Substitutions in a minibinder against a Frankiaceae PhoU domain protein

The site on this PhoU domain-containing protein from Frankiaceae posed a mixed chemical problem. Its largely helical surface set aliphatic side chains and tyrosines among arginines, a histidine and acidic residues, so a binder had to cover nonpolar patches without leaving polar groups cut off from both water and a partner. None of these binders was made or assayed, and all structures and outcomes were computed.

Target sequence: MGDTSRLDAIAARLLTAERANRGVRHLANAAVEIGETVDTAGAVVILSEYRQAYREVHDVLTNGDPVDIVYLASRLDPS

Starting binder, 69 residues: SSKIERFIKALKLKALVILALDKGESIEEALKKIAENKEDEEIKEMAKKLLKIVEKMGKEEIERAALFF

The two are predicted to dock like this:
């Protein structure tokens, strides 16, 4: 029961980080098209948060019991 | 069922690659290690397929993929 609150927070952080990373990817692709560069300070922060979110997810996938793994995966599955 | 299990395996693969990139490894290095490990056979197959795709990519494509994997 207490674990679902933690797992919800991990899932929310990953979903937020995924959305932000997609945004940076779109901006980077557009900048290349017009010969511009992306604001690197903002991109570094987003990439750092993206990687940290995946570190937390990896920890659950590796060290969690099957119920927690399935719960987290169900929150992240886009179906 | 097999849908959720496959998603979990894909998520593990993505997480492993991202963590390897965070440590300074290349996408190719990360995928090769995963493909050669004693881990789940489906994860190994996914890594081998991605490795074949990455091997066809040019330098700039690889750099962008590593940044936004």
């Amino acid at each position: 029961m207490g674990d679902t609150s933690r797992l919800d927070a991990i899932a929310a952080r990953l979903l937020t980080a995924e959305r932000a990373n997609r945004g940076v990817r779109h901006l980077a692709n557009a900048a290349v098209e017009i010969g511009e560069t992306v604001d690197t300070a903002g991109a570094v922060v987003i990439l750092s948060e993206y990687r940290q979110a995946y570190r937390e997810v990896h920890d659950v996938l590796t060290n969690g019991d099957p119920v927690d793994i399935v719960y987290l995966a169900s929150r992240l599955d886009p179906s | 069922s097999s849908k959720i299990e496959r998603f979990i395996k894909a998520l593990k693969l993505k997480a492993l690659v991202i963590l390897a990139l965070d440590k300074g490894e290349s996408i190719e290095e990360a995928l090769k290690k995963i493909a050669e490990n004693k881990e789940d056979e489906e994860i190994k197959e996914m890594a081998k397929k991605l490795l074949k795709i990455v091997e066809k990519m040019g330098k700039e494509e690889i750099e962008r993929a590593a940044l936004f994997f």

The binder met the target mainly through helix 1, with further contacts from the end of helix 4. A script chose the substitutions, all in the binder, and each mutant was built from and compared with the incumbent, the best design up to that point.

Mutant 1. Lys23Glu reversed the charge of a helix 1 residue that had no steady contact with the target. The mutant ranked better and became the incumbent. Glu23 found no steady partner either, while binder Lys3 gained a hydrogen bond to target Ser79 and the backbone of binder Phe68 lost one to target Arg25. These contacts did not clearly explain the gain, although a negative charge may have suited the site's arginines at longer range.

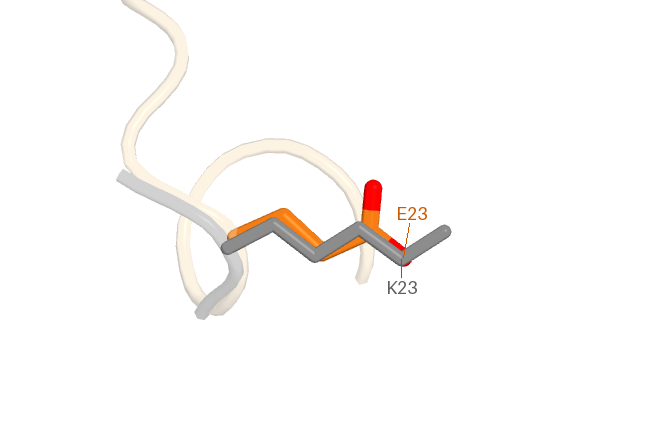
Lys23Glu, with the old side chain gray and the new one orange; target residues, blue in close-ups, were too distant to be drawn here. Each close-up shows one of several predicted models, with close polar atoms joined by dashes; the description keeps to bonds found in a majority of the models.

Mutant 2. Lys14Leu and Leu16Tyr were made together in helix 1. Lys14 had formed a salt bridge with target Glu18 and lain against Tyr54, and Leu16 had touched target His58. The pair ranked far worse, and the binder could not be placed reliably. Loss of the charge pair or crowding by the tyrosine could have been responsible, but the two were not separated.

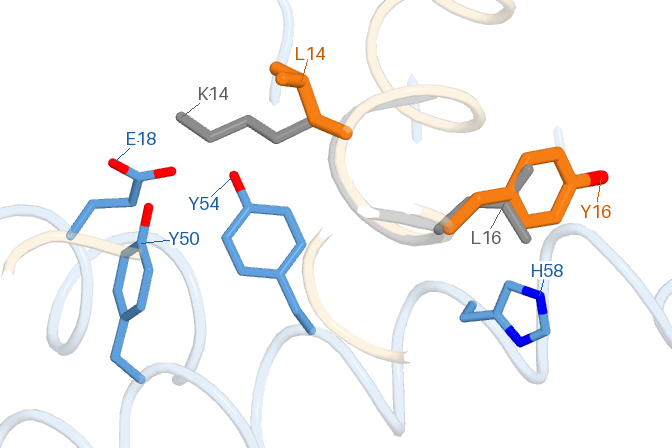
Lys14Leu and Leu16Tyr laid onto the incumbent's pose, with target Glu18, Tyr50, Tyr54 and His58.

Mutant 3. Leu11Phe enlarged a residue seated against target Val57, Leu61 and Leu76, and Leu19Val shortened one that met target Arg55 and His58. The calculation strongly disfavored the combination and gave no dependable binding mode. A rigid ring may have fitted poorly in the aliphatic patch, though this mutant alone could not assign blame.

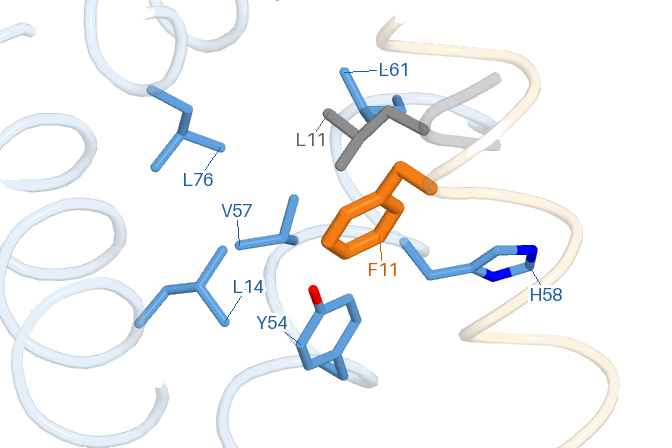
Leu11Phe with target Leu14, Tyr54, Val57, His58, Leu61 and Leu76.

Mutant 4. Phe7Tyr added a hydroxyl to the ring lying on target Ala73, Leu76, Asp77 and Pro78, while Ile18Val trimmed a side chain touching target Tyr50, Arg51 and Tyr54. Predicted affinity fell. Both new residues kept those neighbors, and Tyr7 added a hydrogen bond to the backbone of target Leu76. That bond may not have repaid the cost of stripping water from the hydroxyl, or valine may have filled its space less well.

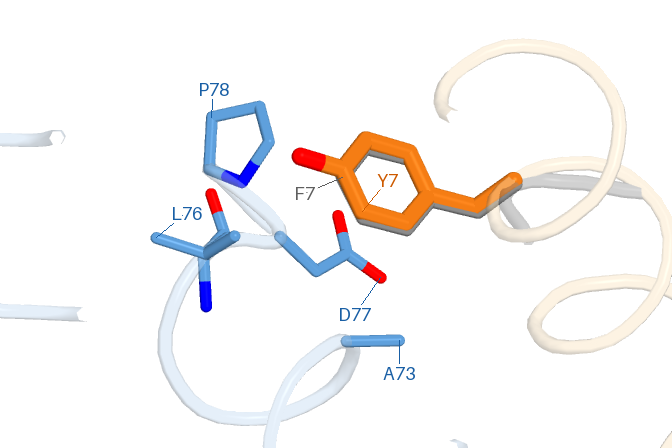
Phe7Tyr with target Ala73, Leu76, Asp77 and Pro78.

Mutant 5. Lys3Arg was paired with Leu19Val. Lys3 had hydrogen-bonded to target Ser79, and Leu19 had rested against target Arg55 and His58. This mutant was predicted to bind more tightly, and both substitutions were carried forward. Arg3 kept the hydrogen bond and added a salt bridge to target Asp77, plausibly because its broad guanidinium group could serve both partners. Val19 retained leucine's neighbors, binder Glu23 gained a salt bridge to target Arg55, and binder Asp22 lost its bridge to target Arg51. Neither substitution could be credited alone, but the tolerance of valine here pointed to Leu11Phe as the likelier problem in mutant 3.

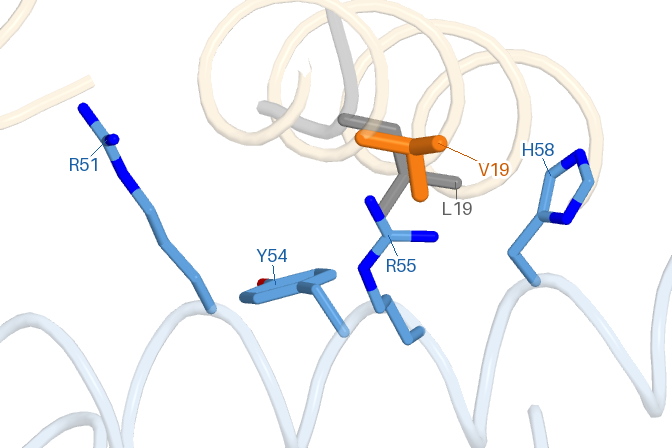
Leu19Val with target Arg51, Tyr54, Arg55 and His58.

Mutant 6. Ile4Arg put a long, charged side chain where isoleucine had touched target Ala73. The ranking was essentially unchanged, and the incumbent stayed. Arg4 lay along target Ser74 and Asp77, forming a salt bridge with the latter, while binder Ile8 lost contact with target Val70. The new charge pair seemed only to offset the nonpolar contact given up.

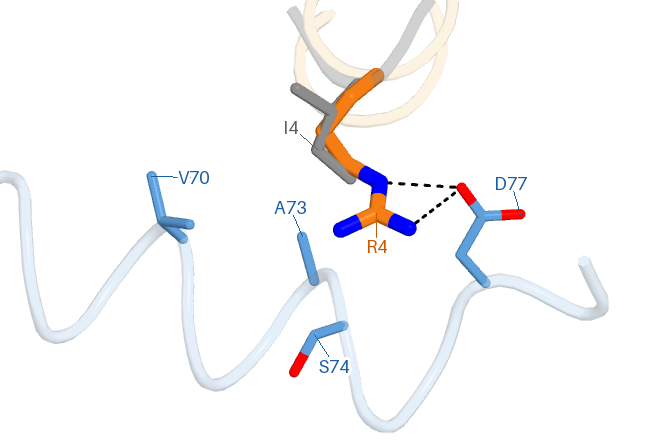
Ile4Arg with target Val70, Ala73, Ser74 and Asp77.

Mutant 7. Ala15Val enlarged a small residue in the middle of helix 1 that had sat against target His58. The mutant was predicted to bind more weakly. Val15 reached target Tyr54, Val57 and Leu61 as well as His58, but binder Leu16 no longer touched that histidine. The branched side chain probably crowded a close approach between helices, and valine's lower helix propensity may have added to the cost.

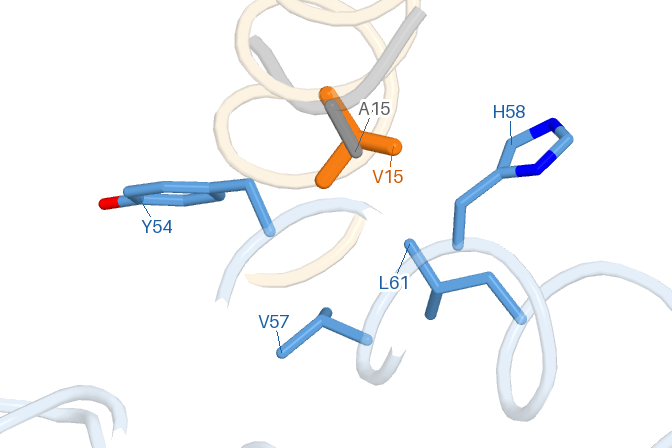
Ala15Val with target Tyr54, Val57, His58 and Leu61.

Mutant 8. Met46Leu changed a helix 3 residue with no lasting target contact, and Phe68Ile removed the helix 4 ring that lay on target Val24 and Arg25. Predicted affinity fell sharply. Ile68 kept contact with Arg25 but not Val24. The backbones of binder Ile68 and Phe69 gained hydrogen bonds to target Tyr50, while that of binder Ala66 lost its bond to target Arg51. The shift suggested that the binder's end sat differently without the ring, although an effect of Leu46 on the fold was not excluded.

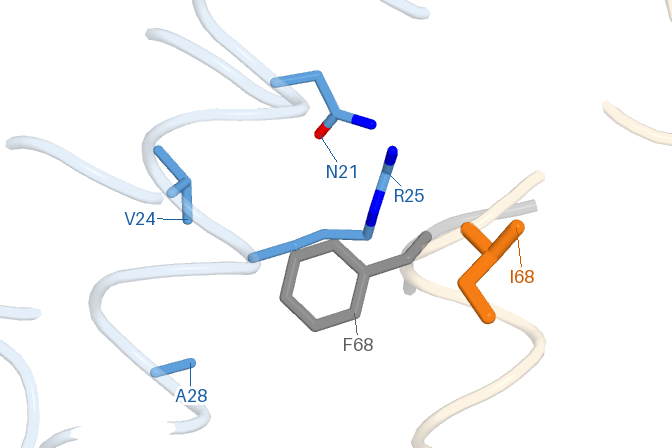
Phe68Ile with target Asn21, Val24, Arg25 and Ala28.

Mutant 9. Val19His introduced a polar ring where valine had met target Arg55 and His58. It ranked far worse. His19 touched only His58, binder Leu16 lost that same neighbor, and binder Ile18 and Asp22 lost their packing against target Arg51. Asp22 did regain a salt bridge to Arg51, and binder Ile4 and Leu67 reached target Asp77 and Leu47, respectively. The imidazole apparently disturbed a stretch of interface that had accommodated either aliphatic residue, leucine or valine.

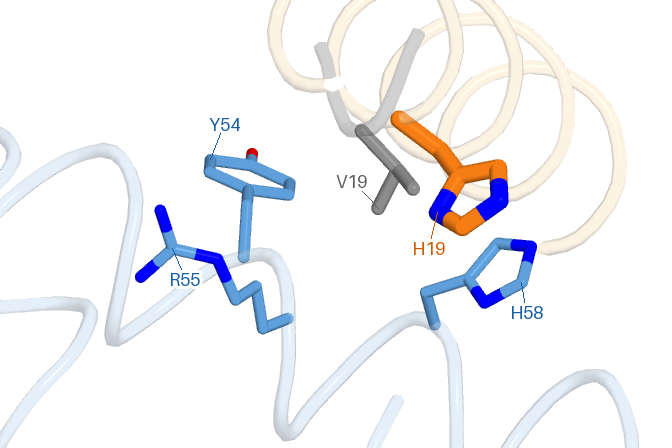
Val19His with target Tyr54, Arg55 and His58.

Mutant 10. Asp22Pro replaced a residue that had leaned on target Arg51 and Arg55 and formed a salt bridge with Arg55. The substitution was heavily disfavored by the calculation, and no trustworthy complex emerged. Proline lacks both the negative charge and the backbone NH used in helical hydrogen bonding, so it probably removed the bridge and distorted helix 1 as well.

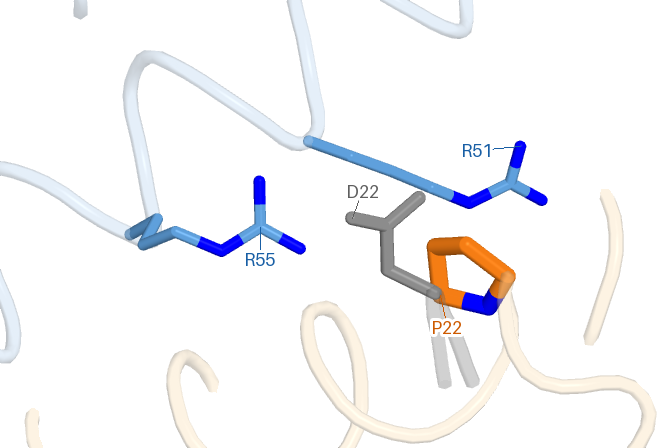
Asp22Pro with target Arg51 and Arg55.

Mutant 11. Ala15Leu and Ala66Tyr enlarged two alanines, the first adjoining target His58 and the second hydrogen-bonded through its backbone to target Arg51. The mutant was predicted to bind far more weakly, and its position on the target was uncertain. Crowding at binder position 15 would have agreed with the valine result, but the tyrosine could also have contributed.

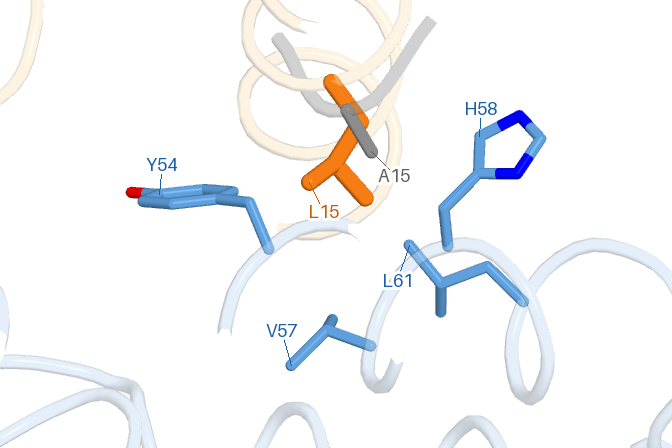
Ala15Leu with target Tyr54, Val57, His58 and Leu61.

Mutant 12. Arg3Leu and Glu23Gln neutralized charges at opposite ends of helix 1. Arg3 had engaged target Asp77 and Ser79, and Glu23 had paired with target Arg55. Predicted affinity fell steeply, with no reliable placement of the binder. Neither replacement could form a salt bridge, which suggested that at least one of these charge pairs mattered, without showing which.

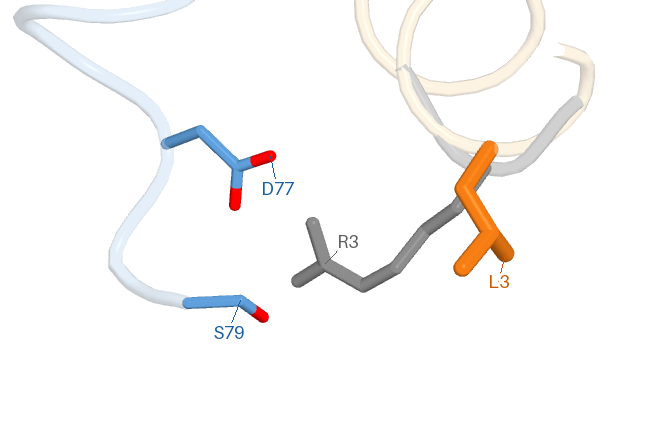
Arg3Leu with target Asp77 and Ser79.

Mutant 13. Ala15Leu was combined this time with Leu21Tyr. Ala15 had contacted target His58, whereas Leu21 had only grazed target Arg51. The pair ranked far worse and yielded no convincing bound arrangement. Leu15, shared with mutant 11, was the natural suspect, although it was never tried alone.

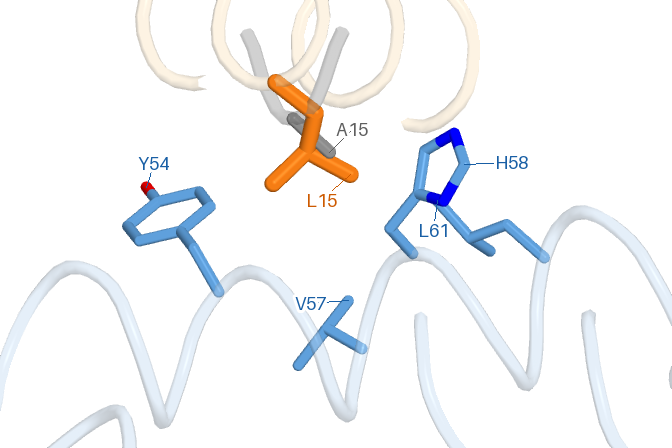
Ala15Leu among target Tyr54, Val57, His58 and Leu61.

Mutant 14. Ala15Trp placed an indole where a methyl group had met target His58, and Phe68Asp placed a carboxylate where a ring had covered target Val24 and Arg25. The calculation disfavored this mutant by a wide margin and left its binding geometry unresolved. Overfilling at binder position 15 and loss of nonpolar surface at 68 were both plausible causes.

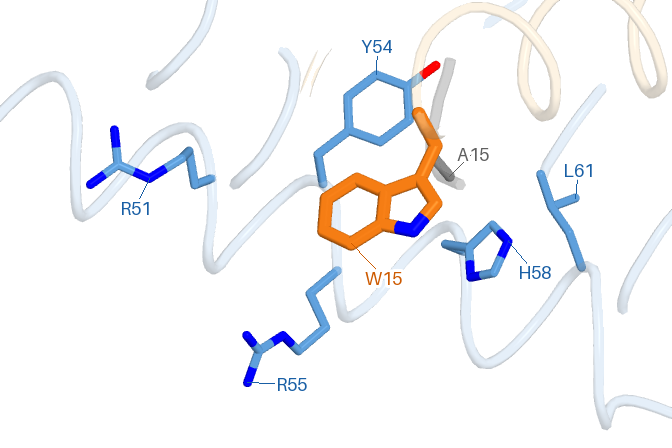
Ala15Trp with target Arg51, Tyr54, Arg55, His58 and Leu61.

Mutant 15. Leu16Asp exchanged the nonpolar side chain beside target His58 for a short acidic one. Predicted affinity rose, and the mutant became the incumbent. Asp16 formed a hydrogen bond to His58, and binder Asp22 gained one to target Gln52. As the only substitution, it could take the credit; the likely reason was that a carboxylate suited the polar edge of the imidazole better than leucine had.

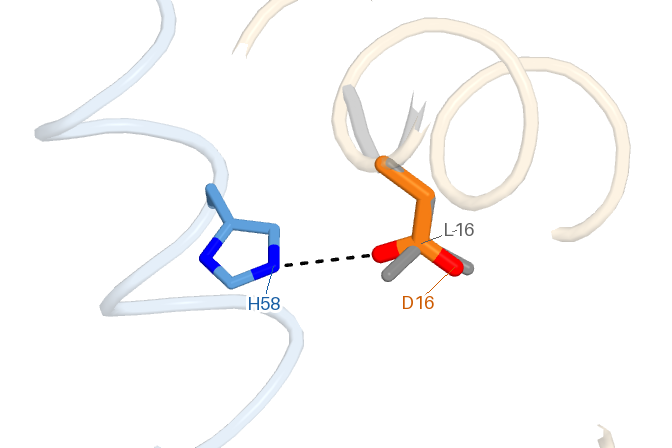
Leu16Asp with target His58.

Mutant 16. Asp22Gln substituted a longer, neutral amide for an acid that had touched target Arg51, hydrogen-bonded to Gln52 and formed a salt bridge with Arg55. The mutant was predicted to bind much more weakly. Gln22 still touched Arg51, but held Arg55 by a hydrogen bond alone and lost Gln52. Elsewhere, binder Lys14 gained a hydrogen bond to target Tyr50, and binder Leu21 settled against target Arg51. Because glutamine is well suited to helices, this result pointed more directly than proline had to a need for aspartate's charge or short reach.

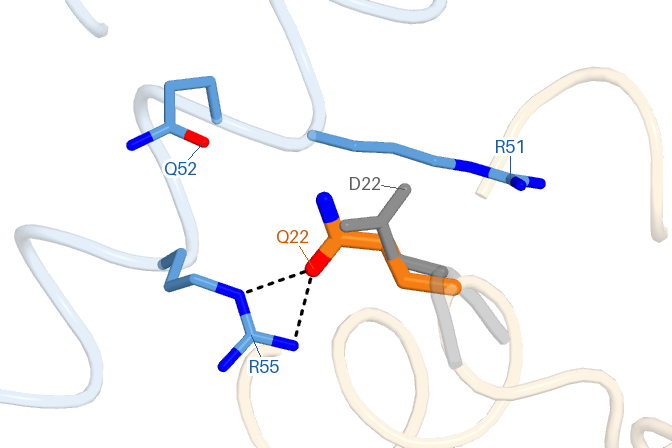
Asp22Gln with target Arg51, Gln52 and Arg55.

The best design overall was mutant 15, which carried Lys3Arg, Leu16Asp, Leu19Val and Lys23Glu. It ranked far better than the starting binder, and its interface was predicted with confidence.

Final sequence: SSRIERFIKALKLKADVIVALDEGESIEEALKKIAENKEDEEIKEMAKKLLKIVEKMGKEEIERAALFF

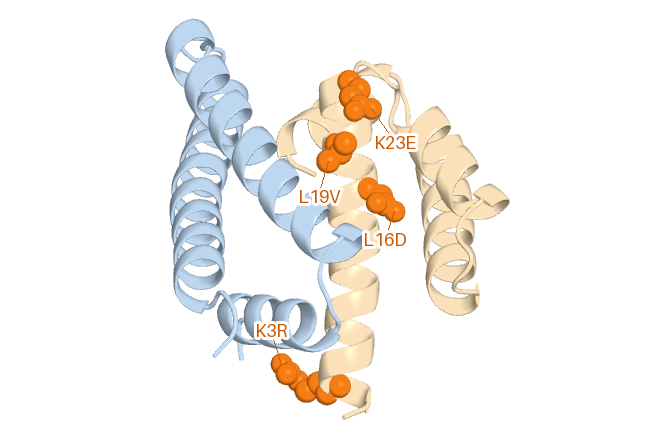
The final complex, with the target pale blue, the binder pale orange and the side chains that differed from the start as orange spheres.

Taken together, the predictions favored a closely fitted nonpolar face on helix 1. Binder Ile4, Phe7, Ile8 and Leu11 covered the target surface around Val57, Leu61, Val70, Ala73 and Leu76, and binder Ile18 met target Tyr50 and Tyr54. Binder position 15 did best as a small alanine, and position 19 as an aliphatic residue. Keeping binder Lys14 beside target Tyr54 and binder Phe68 over target Val24 and Arg25 was also favored, though the evidence there, as at positions 7, 11 and 18, came only from paired substitutions.

Around that face, the predictions favored complementary polar groups: arginine at binder position 3 for target Asp77 and Ser79, aspartate at 16 for target His58, and acids at 22 and 23 for target Arg55. They argued against added bulk at 15 and probably 11, histidine at 19, and proline or a neutral amide at 22. Extra contacts brought no predicted gain when they came at the expense of existing packing or a well-placed charge.